# Side-chain substitutions in a minibinder against a DUF4180 protein

The target was a bacterial DUF4180 domain-containing protein.

Target sequence: MMTVNDVSLAVCASDGPALARDSDATDLLGELWGQDVDMIVIPTTRLADDFFVLSTRVAGEIIQKFVNYRMRVTVLGDMAEHLARSEAMASFVRESNRGTHLWFVPTLDELTERLNRP

Starting binder sequence: SPKPGFTEEEKKQILSIRILIFGDLVSRKEKEEDLKLVQEGDVTESVFKKLLEKYRKAVEKSN

Predicted structure:
């Protein structure tokens, strides 16, 4: 766990079972319970392919769990192919990045830079 | 070039997640009504554009 500008981050390992449904999000939240974590950072390699297809509802179900527990979320990694395949996903990513609760960034350096903005 | 619209399910997912993330920027009543409309109603192109713009403006005002 690391802290950037008073935001405590839990960075998930890039290898491991994929998050494919809401219970996978609940399991991660359970692992973090009792820790003062403000944001979970999930590598793209830990997300099932269906997460990047909005109509499957996988992203909605997973994100809803984190939002319900007031956990900010960053998806970390290269999104280029996912965005090229789906204009809906591209629109969703662009609009999410305008806020503070759900981000899609390519690198940890960019995440750190975003967190340090005034 | 042609601009195919989003499918109804894509529109529902885009809006539902936006309302979940940004709904505290509007009243609780508005948040609940907007979620109900999106999840239970038909999300036409007109409804999609109206709600998307509503939440964009709410985010802009909060900045």
């Amino acid at each position: 766990m690391m802290t950037v500008n008073d935001v405590s981050l839990a960075v998930c390992a890039s290898d491991g079972p994929a998050l494919a449904r809401d219970s996978d999000a609940t399991d991660l939240l359970g692992e973090l319970w009792g820790q003062d974590v403000d944001m979970i950072v999930i590598p793209t390699t830990r997300l099932a392919d269906d997460f990047f297809v909005l109509s499957t509802r996988v992203a909605g179900e997973i994100i809803q769990k984190f939002v319900n527990y007031r956990m900010r979320v960053t998806v970390l990694g290269d999104m280029a192919e996912h965005l090229a395949r789906s204009e809906a996903m591209a629109s969703f990513v662009r609009e999410s990045n305008r806020g503070t609760h759900l981000w899609f960034v390519p690198t940890l350096d960019e995440l750190t830079e975003r967190l340090n903005r005034p | 070039s042609p601009k195919p619209g989003f499918t109804e399910e894509e529109k529902k997912q885009i809006l539902s997640i936006r309302i979940l993330i940004f709904g505290d920027l509007v009243s609780r009543k508005e948040k609940e009504e907007d979620l109900k409309l999106v999840q239970e109603g038909d999300v036409t192109e007109s409804v999609f554009k109206k709600l998307l713009e509503k939440y964009r403006k709410a985010v802009e005002k909060s900045n």

All structures and binding effects described here were computed, and none was measured.

## Trial 1: Phe6Arg, Leu20Tyr and Phe22Asn

In the starting binder, loop residue Phe6 rested against the target's Glu87, Ala88 and Ser91, while Leu20 and Phe22 in helix 1 touched target Gln64 and Gly99, respectively. With Phe6Arg, Leu20Tyr and Phe22Asn made together, binding was predicted to be poorer.

The variant could not be placed reliably on the target, and no single substitution could be blamed. The starting design remained the current lead.

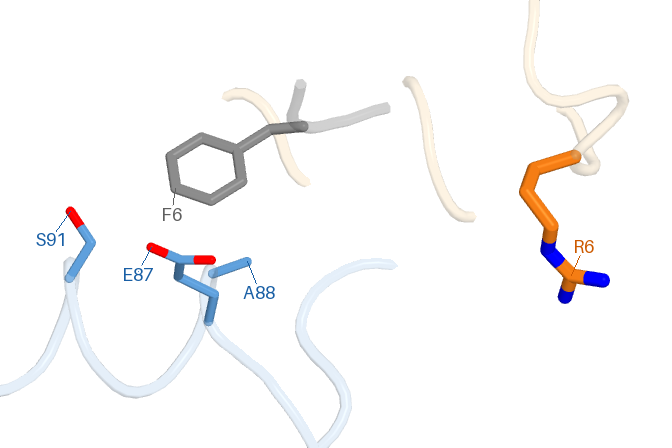
Phe6Arg is overlaid on the earlier design's pose, with the old side chain gray, the new one orange, and target Glu87, Ala88 and Ser91 blue. Here and below, any dashes link polar atoms that lie close in one sampled model; the text counts only contacts that most of the models share.

## Trial 2: Leu20Ile

Binder Leu20 lay against Gln64 on a target helix. When Leu20Ile was introduced, the predicted verdict for binding was a large improvement.

Ile20 kept that contact and also reached target Val67. Isoleucine is the same size as leucine but branches closer to the backbone, a shape that probably fitted this surface more closely. This variant became the current lead.

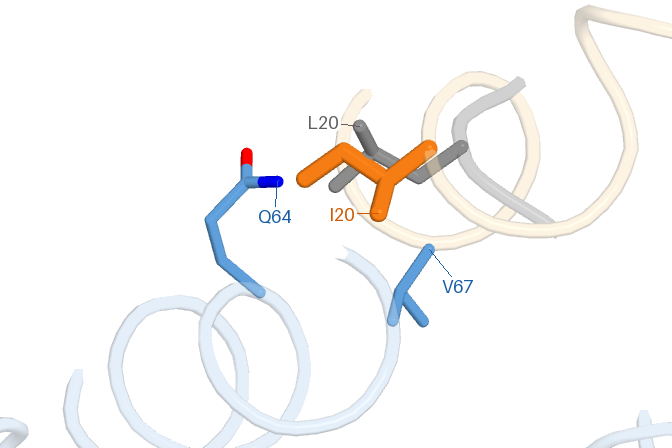
Leu20Ile is shown beside target Gln64 and Val67.

## Trial 3: Ile14Leu

In helix 1 of the current lead, Ile14 touched target Leu54. The takeaway for Ile14Leu was that modelled binding deteriorated.

Leu14 touched target Leu54, Ser91 and Phe92, and binder Arg18 gained a salt bridge to target Glu95, but binder Phe6 lost contact with Ser91. The leucine may have crowded its neighbor, so that added contacts did not mean a better fit. Ile14 was kept.

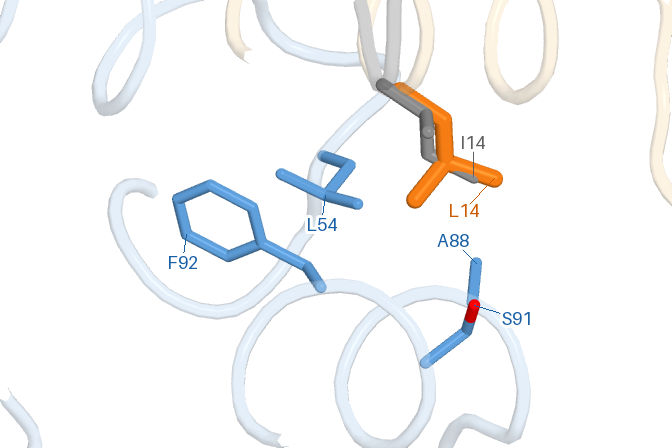
Ile14Leu appears among target Leu54, Ala88, Ser91 and Phe92.

## Trial 4: Glu9Leu

Glu9, early in binder helix 1, touched target Ser55 and formed a salt bridge with target Arg57. With Glu9Leu made, binding was expected to be far poorer.

No dependable bound arrangement emerged. Leucine cannot pair with arginine's positive charge, so loss of the salt bridge was a plausible cause. The current lead stood.

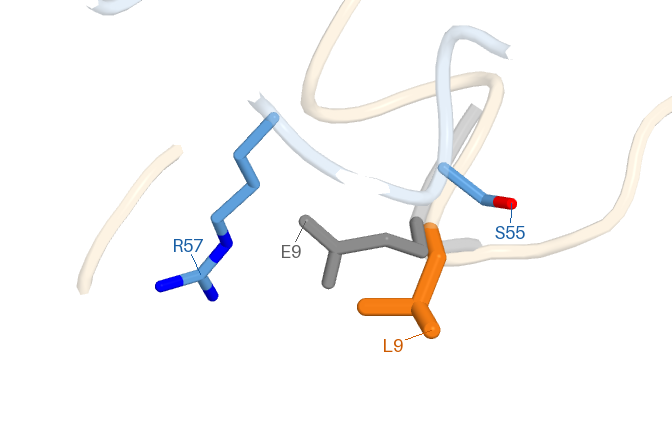
Glu9Leu is drawn with target Ser55 and Arg57.

## Trial 5: Glu9Val

Glu9Val put a smaller hydrophobic residue in place of the same glutamate beside target Ser55 and Arg57. The computed verdict for binding was severe impairment.

Again the binder's placement was uncertain. Two differently shaped nonpolar residues had fared alike, suggesting that the missing charge mattered more than shape. Glu9 stayed.

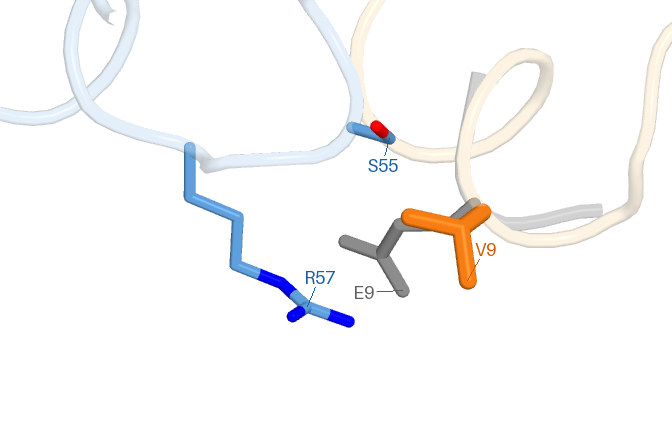
Glu9Val is shown near target Ser55 and Arg57.

## Trial 6: Phe6Tyr

Phe6Tyr added a hydroxyl to the binder ring that lay against target Glu87, Ala88 and Ser91. The takeaway was that predicted binding held steady.

Tyr6 stayed on Ala88 and hydrogen-bonded to Ser91, but no longer touched Glu87. The new bond may only have offset the lost packing. The substitution was not carried forward.

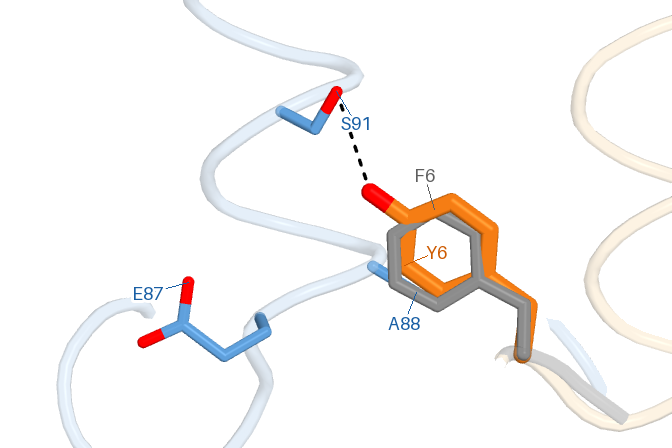
Phe6Tyr appears with target Glu87, Ala88 and Ser91.

## Trial 7: Ile20Phe

Binder Ile20 sat against target Gln64 and Val67. With Ile20Phe made, binding was predicted to be much poorer.

Phe20 retained both contacts and added target Asn68, so the contacts alone did not explain the drop. The large, rigid ring may have been hard to accommodate against the target helix. Ile20 was retained.

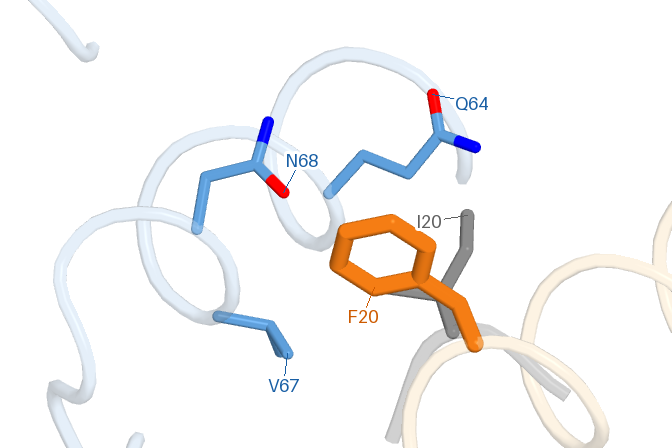
Ile20Phe is drawn beside target Gln64, Val67 and Asn68.

## Trial 8: Lys3His, Gln13Asp and Arg18Lys

Binder loop residue Lys3 had no consistent target partner. In helix 1, Gln13 touched target Leu54 and Arg57, while Arg18 lay against target Glu95 and hydrogen-bonded to its backbone. When Lys3His, Gln13Asp and Arg18Lys were introduced, the predicted verdict was impairment.

The binder shifted, with Asp13 meeting target Ser55, and Lys18 touching target Phe92 and hydrogen-bonding to Ser96. Binder Glu9 lost its salt bridge to Arg57, which may have contributed, though the substitutions' effects could not be separated. None was kept.

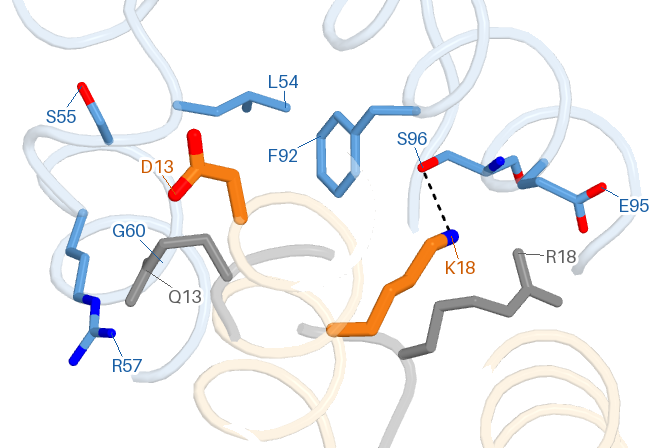
Arg18Lys and Gln13Asp are shown with target residues including Leu54, Ser55, Arg57, Phe92, Glu95 and Ser96.

## Trial 9: Ile17Trp

Ile17, in binder helix 1, nestled among target Ala59, Gly60, Ile63 and Phe92. The takeaway for Ile17Trp was that computed binding deteriorated sharply.

The prediction settled on no trustworthy complex. This hydrophobic hollow probably matched isoleucine's shape and could not accept the much larger indole ring. The current lead was unchanged.

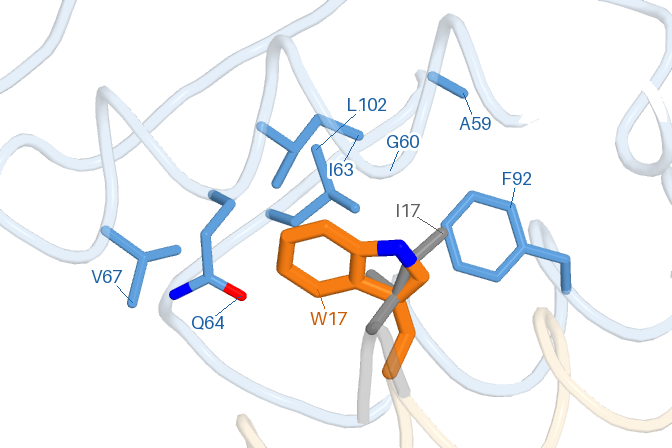
Ile17Trp appears with target residues including Ala59, Gly60, Ile63 and Phe92.

## Trial 10: Ser16Tyr

Ser16, also in binder helix 1, made no lasting contact with the target. With Ser16Tyr made, binding was expected to be far better.

Tyr16 lay over target Gly60 and hydrogen-bonded to target Gln64. Glycine leaves a helix's backbone exposed, and the flat ring probably covered a surface that serine was too short to reach. Binder Gln13 also gained a hydrogen bond to the Gly60 backbone, and binder Ile14 reached target Phe92.

These gains apparently outweighed binder Ile20 leaving target Val67 and binder Lys12 approaching the similarly charged target Arg57. The variant became the current lead.

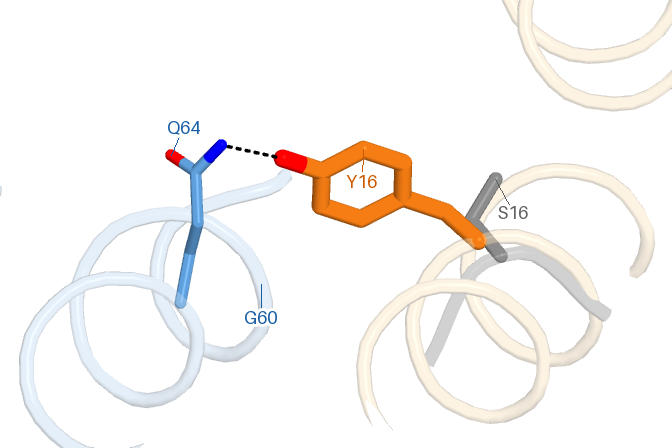
Ser16Tyr is shown beside target Gly60 and Gln64.

## Trial 11: Ile17Leu

Binder Ile17 still contacted target Ala59, Gly60, Ile63 and Phe92. When Ile17Leu was introduced, the modelled verdict for binding was a large impairment.

Leu17 lost Ala59 while keeping the others, and nearby contacts rearranged, with binder Gln13 losing its hydrogen bond to Gly60. Since the side chain's size had not changed, the hollow seemed sensitive to where it branched. Ile17 stayed.

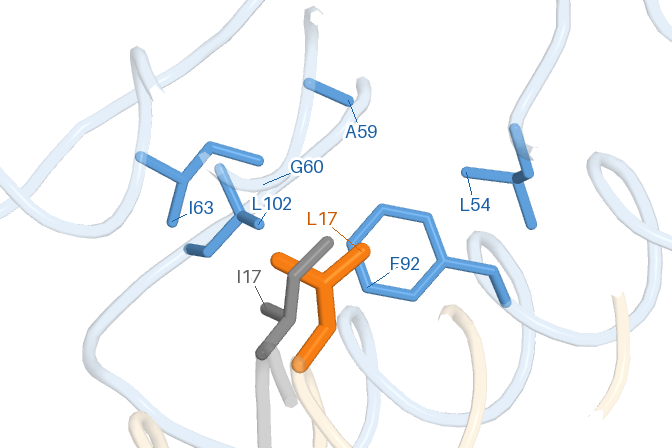
Ile17Leu is drawn among target residues including Ala59, Gly60, Ile63 and Phe92.

## Trial 12: Lys3Tyr, Arg18Leu and Ile21Leu

In the current lead, Lys3 had no regular target contact, Arg18 only grazed target Glu95 and Ser96, and Ile21 in helix 1 touched target His101 and Leu102. The takeaway for Lys3Tyr, Arg18Leu and Ile21Leu together was that predicted binding improved.

Tyr3 found no partner, but Leu18 settled against target Phe92 and Glu95, and Leu21 added Phe92 to that position's contacts. Binder Phe22 also met target Glu95 and Gly99. Better hydrophobic cover around Phe92 was a likely reason, although no substitution could be credited alone. All three entered the current lead.

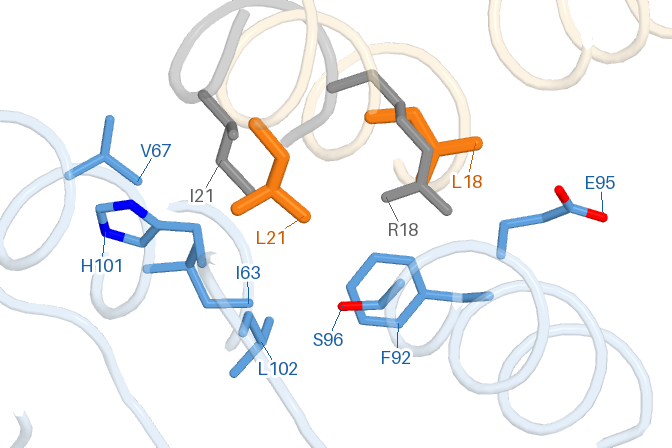
Ile21Leu and Arg18Leu appear with target residues including Phe92, Glu95, His101 and Leu102.

## Trial 13: Gln13Glu, Ile17Leu and Ile20Phe

Binder Gln13 touched target Leu54 and Arg57, binder Ile17 filled its hollow, and binder Ile20 touched target Gln64. With Gln13Glu, Ile17Leu and Ile20Phe made, binding was predicted to be far poorer.

The binder moved: Glu13 hydrogen-bonded to target Thr100 and His101, while Leu17 and Phe20 met target Phe92. Binder Glu9 lost its salt bridge and Tyr16 left target Gly60. Ile17Leu and Ile20Phe had each been unfavorable alone, so the result said little about Gln13Glu. The set was dropped.

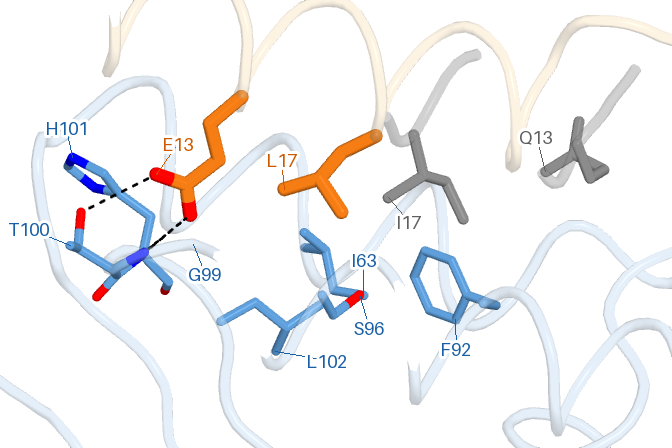
Ile17Leu and Gln13Glu are shown with target residues including Phe92, Ser96, Thr100 and His101.

## Trial 14: Asn63Gln

The binder's C-terminal Asn63 hydrogen-bonded to the backbone of target Arg98. When Asn63Gln was introduced, the predicted verdict was essentially no change.

Gln63 made the same bond, suggesting that the chain end had room for a longer amide. The current lead kept Asn63.

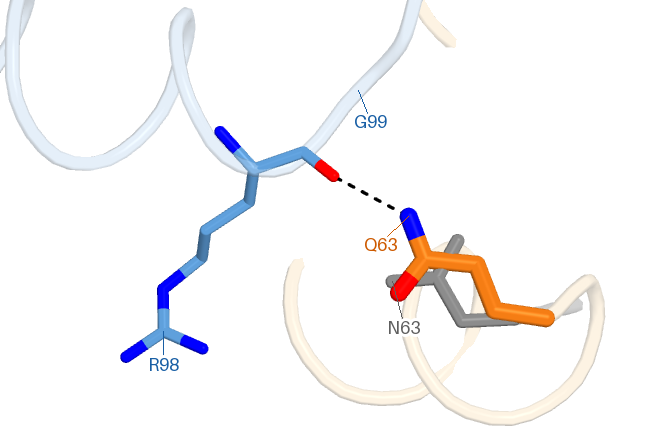
Asn63Gln is drawn near target Arg98 and Gly99.

## Trial 15: Lys11Met

Lys11, in binder helix 1, had no persistent contact with the target. The takeaway for Lys11Met was that modelled binding held steady.

Met11 did not engage the target either, which probably explained the tolerance. Binder Leu21 lost its contact with target Phe92 at no evident cost. The substitution was not adopted.

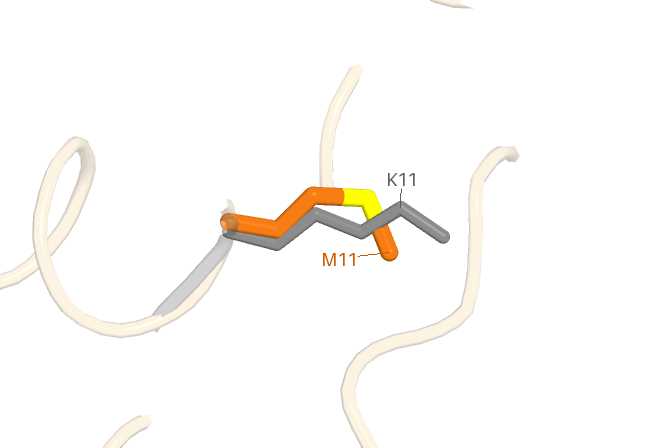
Lys11Met is shown with no target residue near enough to be drawn.

## Trial 16: Gln13Thr, Ile20Gln and Asn63Tyr

Binder Gln13 lay against target Leu54 and Arg57, Ile20 against target Gln64, and Asn63 bonded to the backbone of target Arg98. With Gln13Thr, Ile20Gln and Asn63Tyr made, binding was expected to be much poorer.

The complex was too uncertain for new contacts to be read. Threonine is shorter than glutamine and less suited to a helix, but the other substitutions could also have been responsible. None was carried forward.

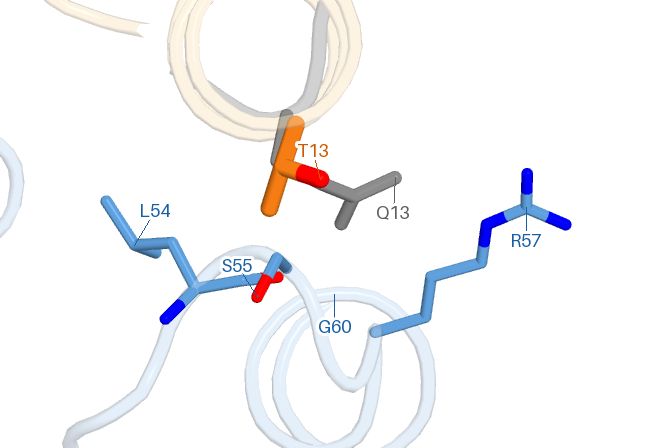
Gln13Thr is overlaid on the earlier design's pose beside target Leu54, Ser55, Arg57 and Gly60.

## Trial 17: Ile20Gln

In the current lead, Ile20 contacted only target Gln64. When Ile20Gln was introduced alone, the computed verdict for binding was no appreciable change.

Gln20 merely brushed target Gln64, Val67 and Asn68. Position 20 may have mattered less once binder Tyr16 engaged Gln64. The result also pointed to Gln13Thr, Asn63Tyr or a combined effect as the cause of the preceding drop. Ile20 was retained.

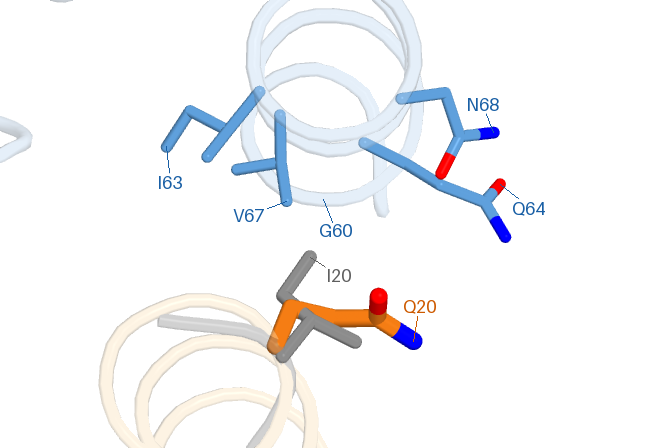
Ile20Gln appears with target residues including Gln64, Val67 and Asn68.

## Trial 18: Ile17Val, Leu18Val and Leu21Ala

Binder Ile17, Leu18 and Leu21 surrounded target Phe92, with Ile17 in its hollow, Leu18 also on target Glu95, and Leu21 on target His101 and Leu102. The takeaway for Ile17Val, Leu18Val and Leu21Ala was that predicted binding deteriorated greatly.

In a displaced arrangement, Val17 touched target Leu54 and Phe92, Val18 touched Phe92, and Ala21 touched target Ile63. Binder Glu9 lost its salt bridge. Shrinking all three side chains probably left too little bulk to seat the helix. The current lead stood.

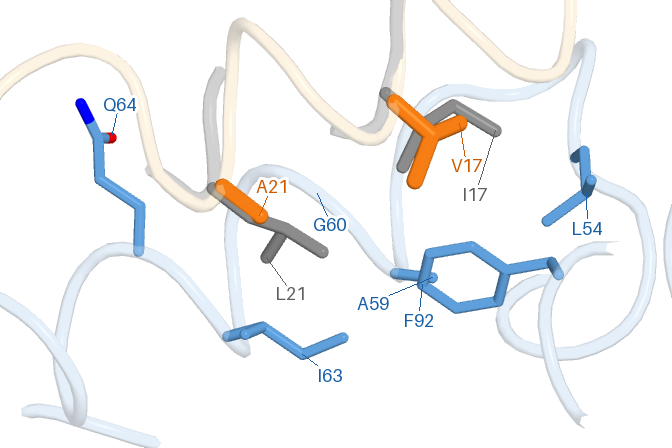
Ile17Val and Leu21Ala are shown near target residues including Leu54, Ile63 and Phe92, with the old binder overlaid on the new pose.

## Trial 19: Phe22Asn

Binder Phe22 rested on target Glu95 and Gly99. With Phe22Asn made, binding was predicted to be comparable.

Asn22 only skimmed Gly99, while binder Leu21 traded target Phe92 for Ile63. The ring's contacts therefore appeared dispensable in this design. The substitution was not adopted.

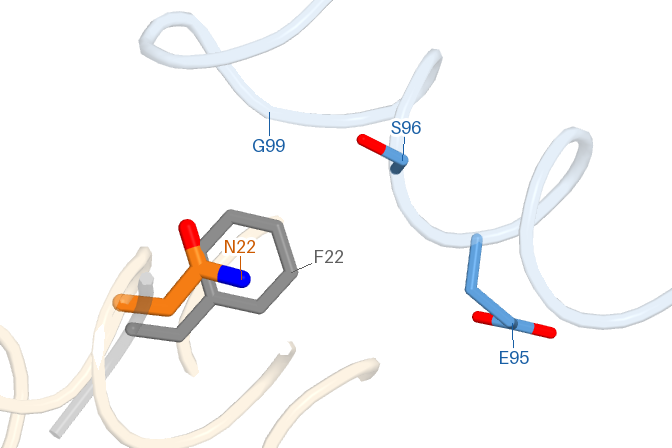
Phe22Asn is drawn beside target Glu95, Ser96 and Gly99.

## The resulting design

The best design was the variant from trial 12, carrying Lys3Tyr, Ser16Tyr, Arg18Leu, Leu20Ile and Ile21Leu. Its interface was modelled with confidence, and its predicted binding was far better than that of the starting design.

Final binder sequence: SPYPGFTEEEKKQILYILIILFGDLVSRKEKEEDLKLVQEGDVTESVFKKLLEKYRKAVEKSN

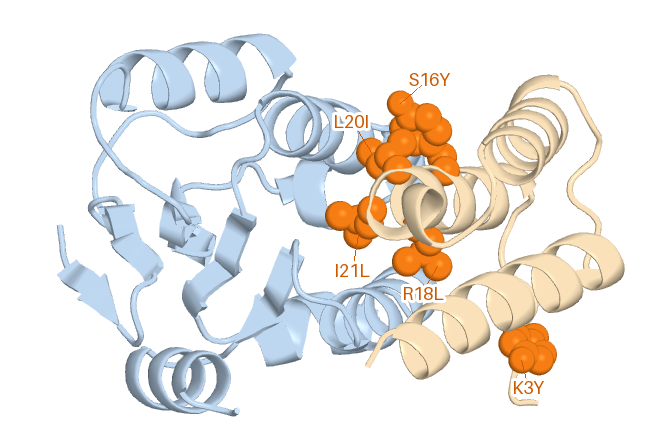
The final complex is shown with the target pale blue, the binder pale orange, and side chains that differ from the start as orange spheres.

## What this target wants from a binder

The predictions favored a helix with a closely fitted hydrophobic face. At binder position 17 they preferred isoleucine, set among target Ala59, Gly60, Ile63 and Phe92. Beside it they favored Tyr16, which covered target Gly60 and hydrogen-bonded to Gln64, and Ile14 against target Leu54. Leucines at binder positions 18 and 21, around target Phe92, were favored as part of a group. At position 20, isoleucine far outperformed leucine, although glutamine did about as well in a later design containing Tyr16.

Among the binder's polar residues, the predictions favored Glu9 opposite target Arg57. Gln13 seemed worth keeping, though it was never changed alone. In binder helix 3, Arg56 and Glu60 formed salt bridges with target Glu95 and Arg98, respectively, but their importance went untested. Binder positions 6, 11, 22 and 63 each tolerated the one substitution tried there in isolation.

The predictions argued against nonpolar replacements for Glu9, bulky rings at positions 17 and 20, leucine at 14 or 17, and shrinking 17, 18 and 21 together.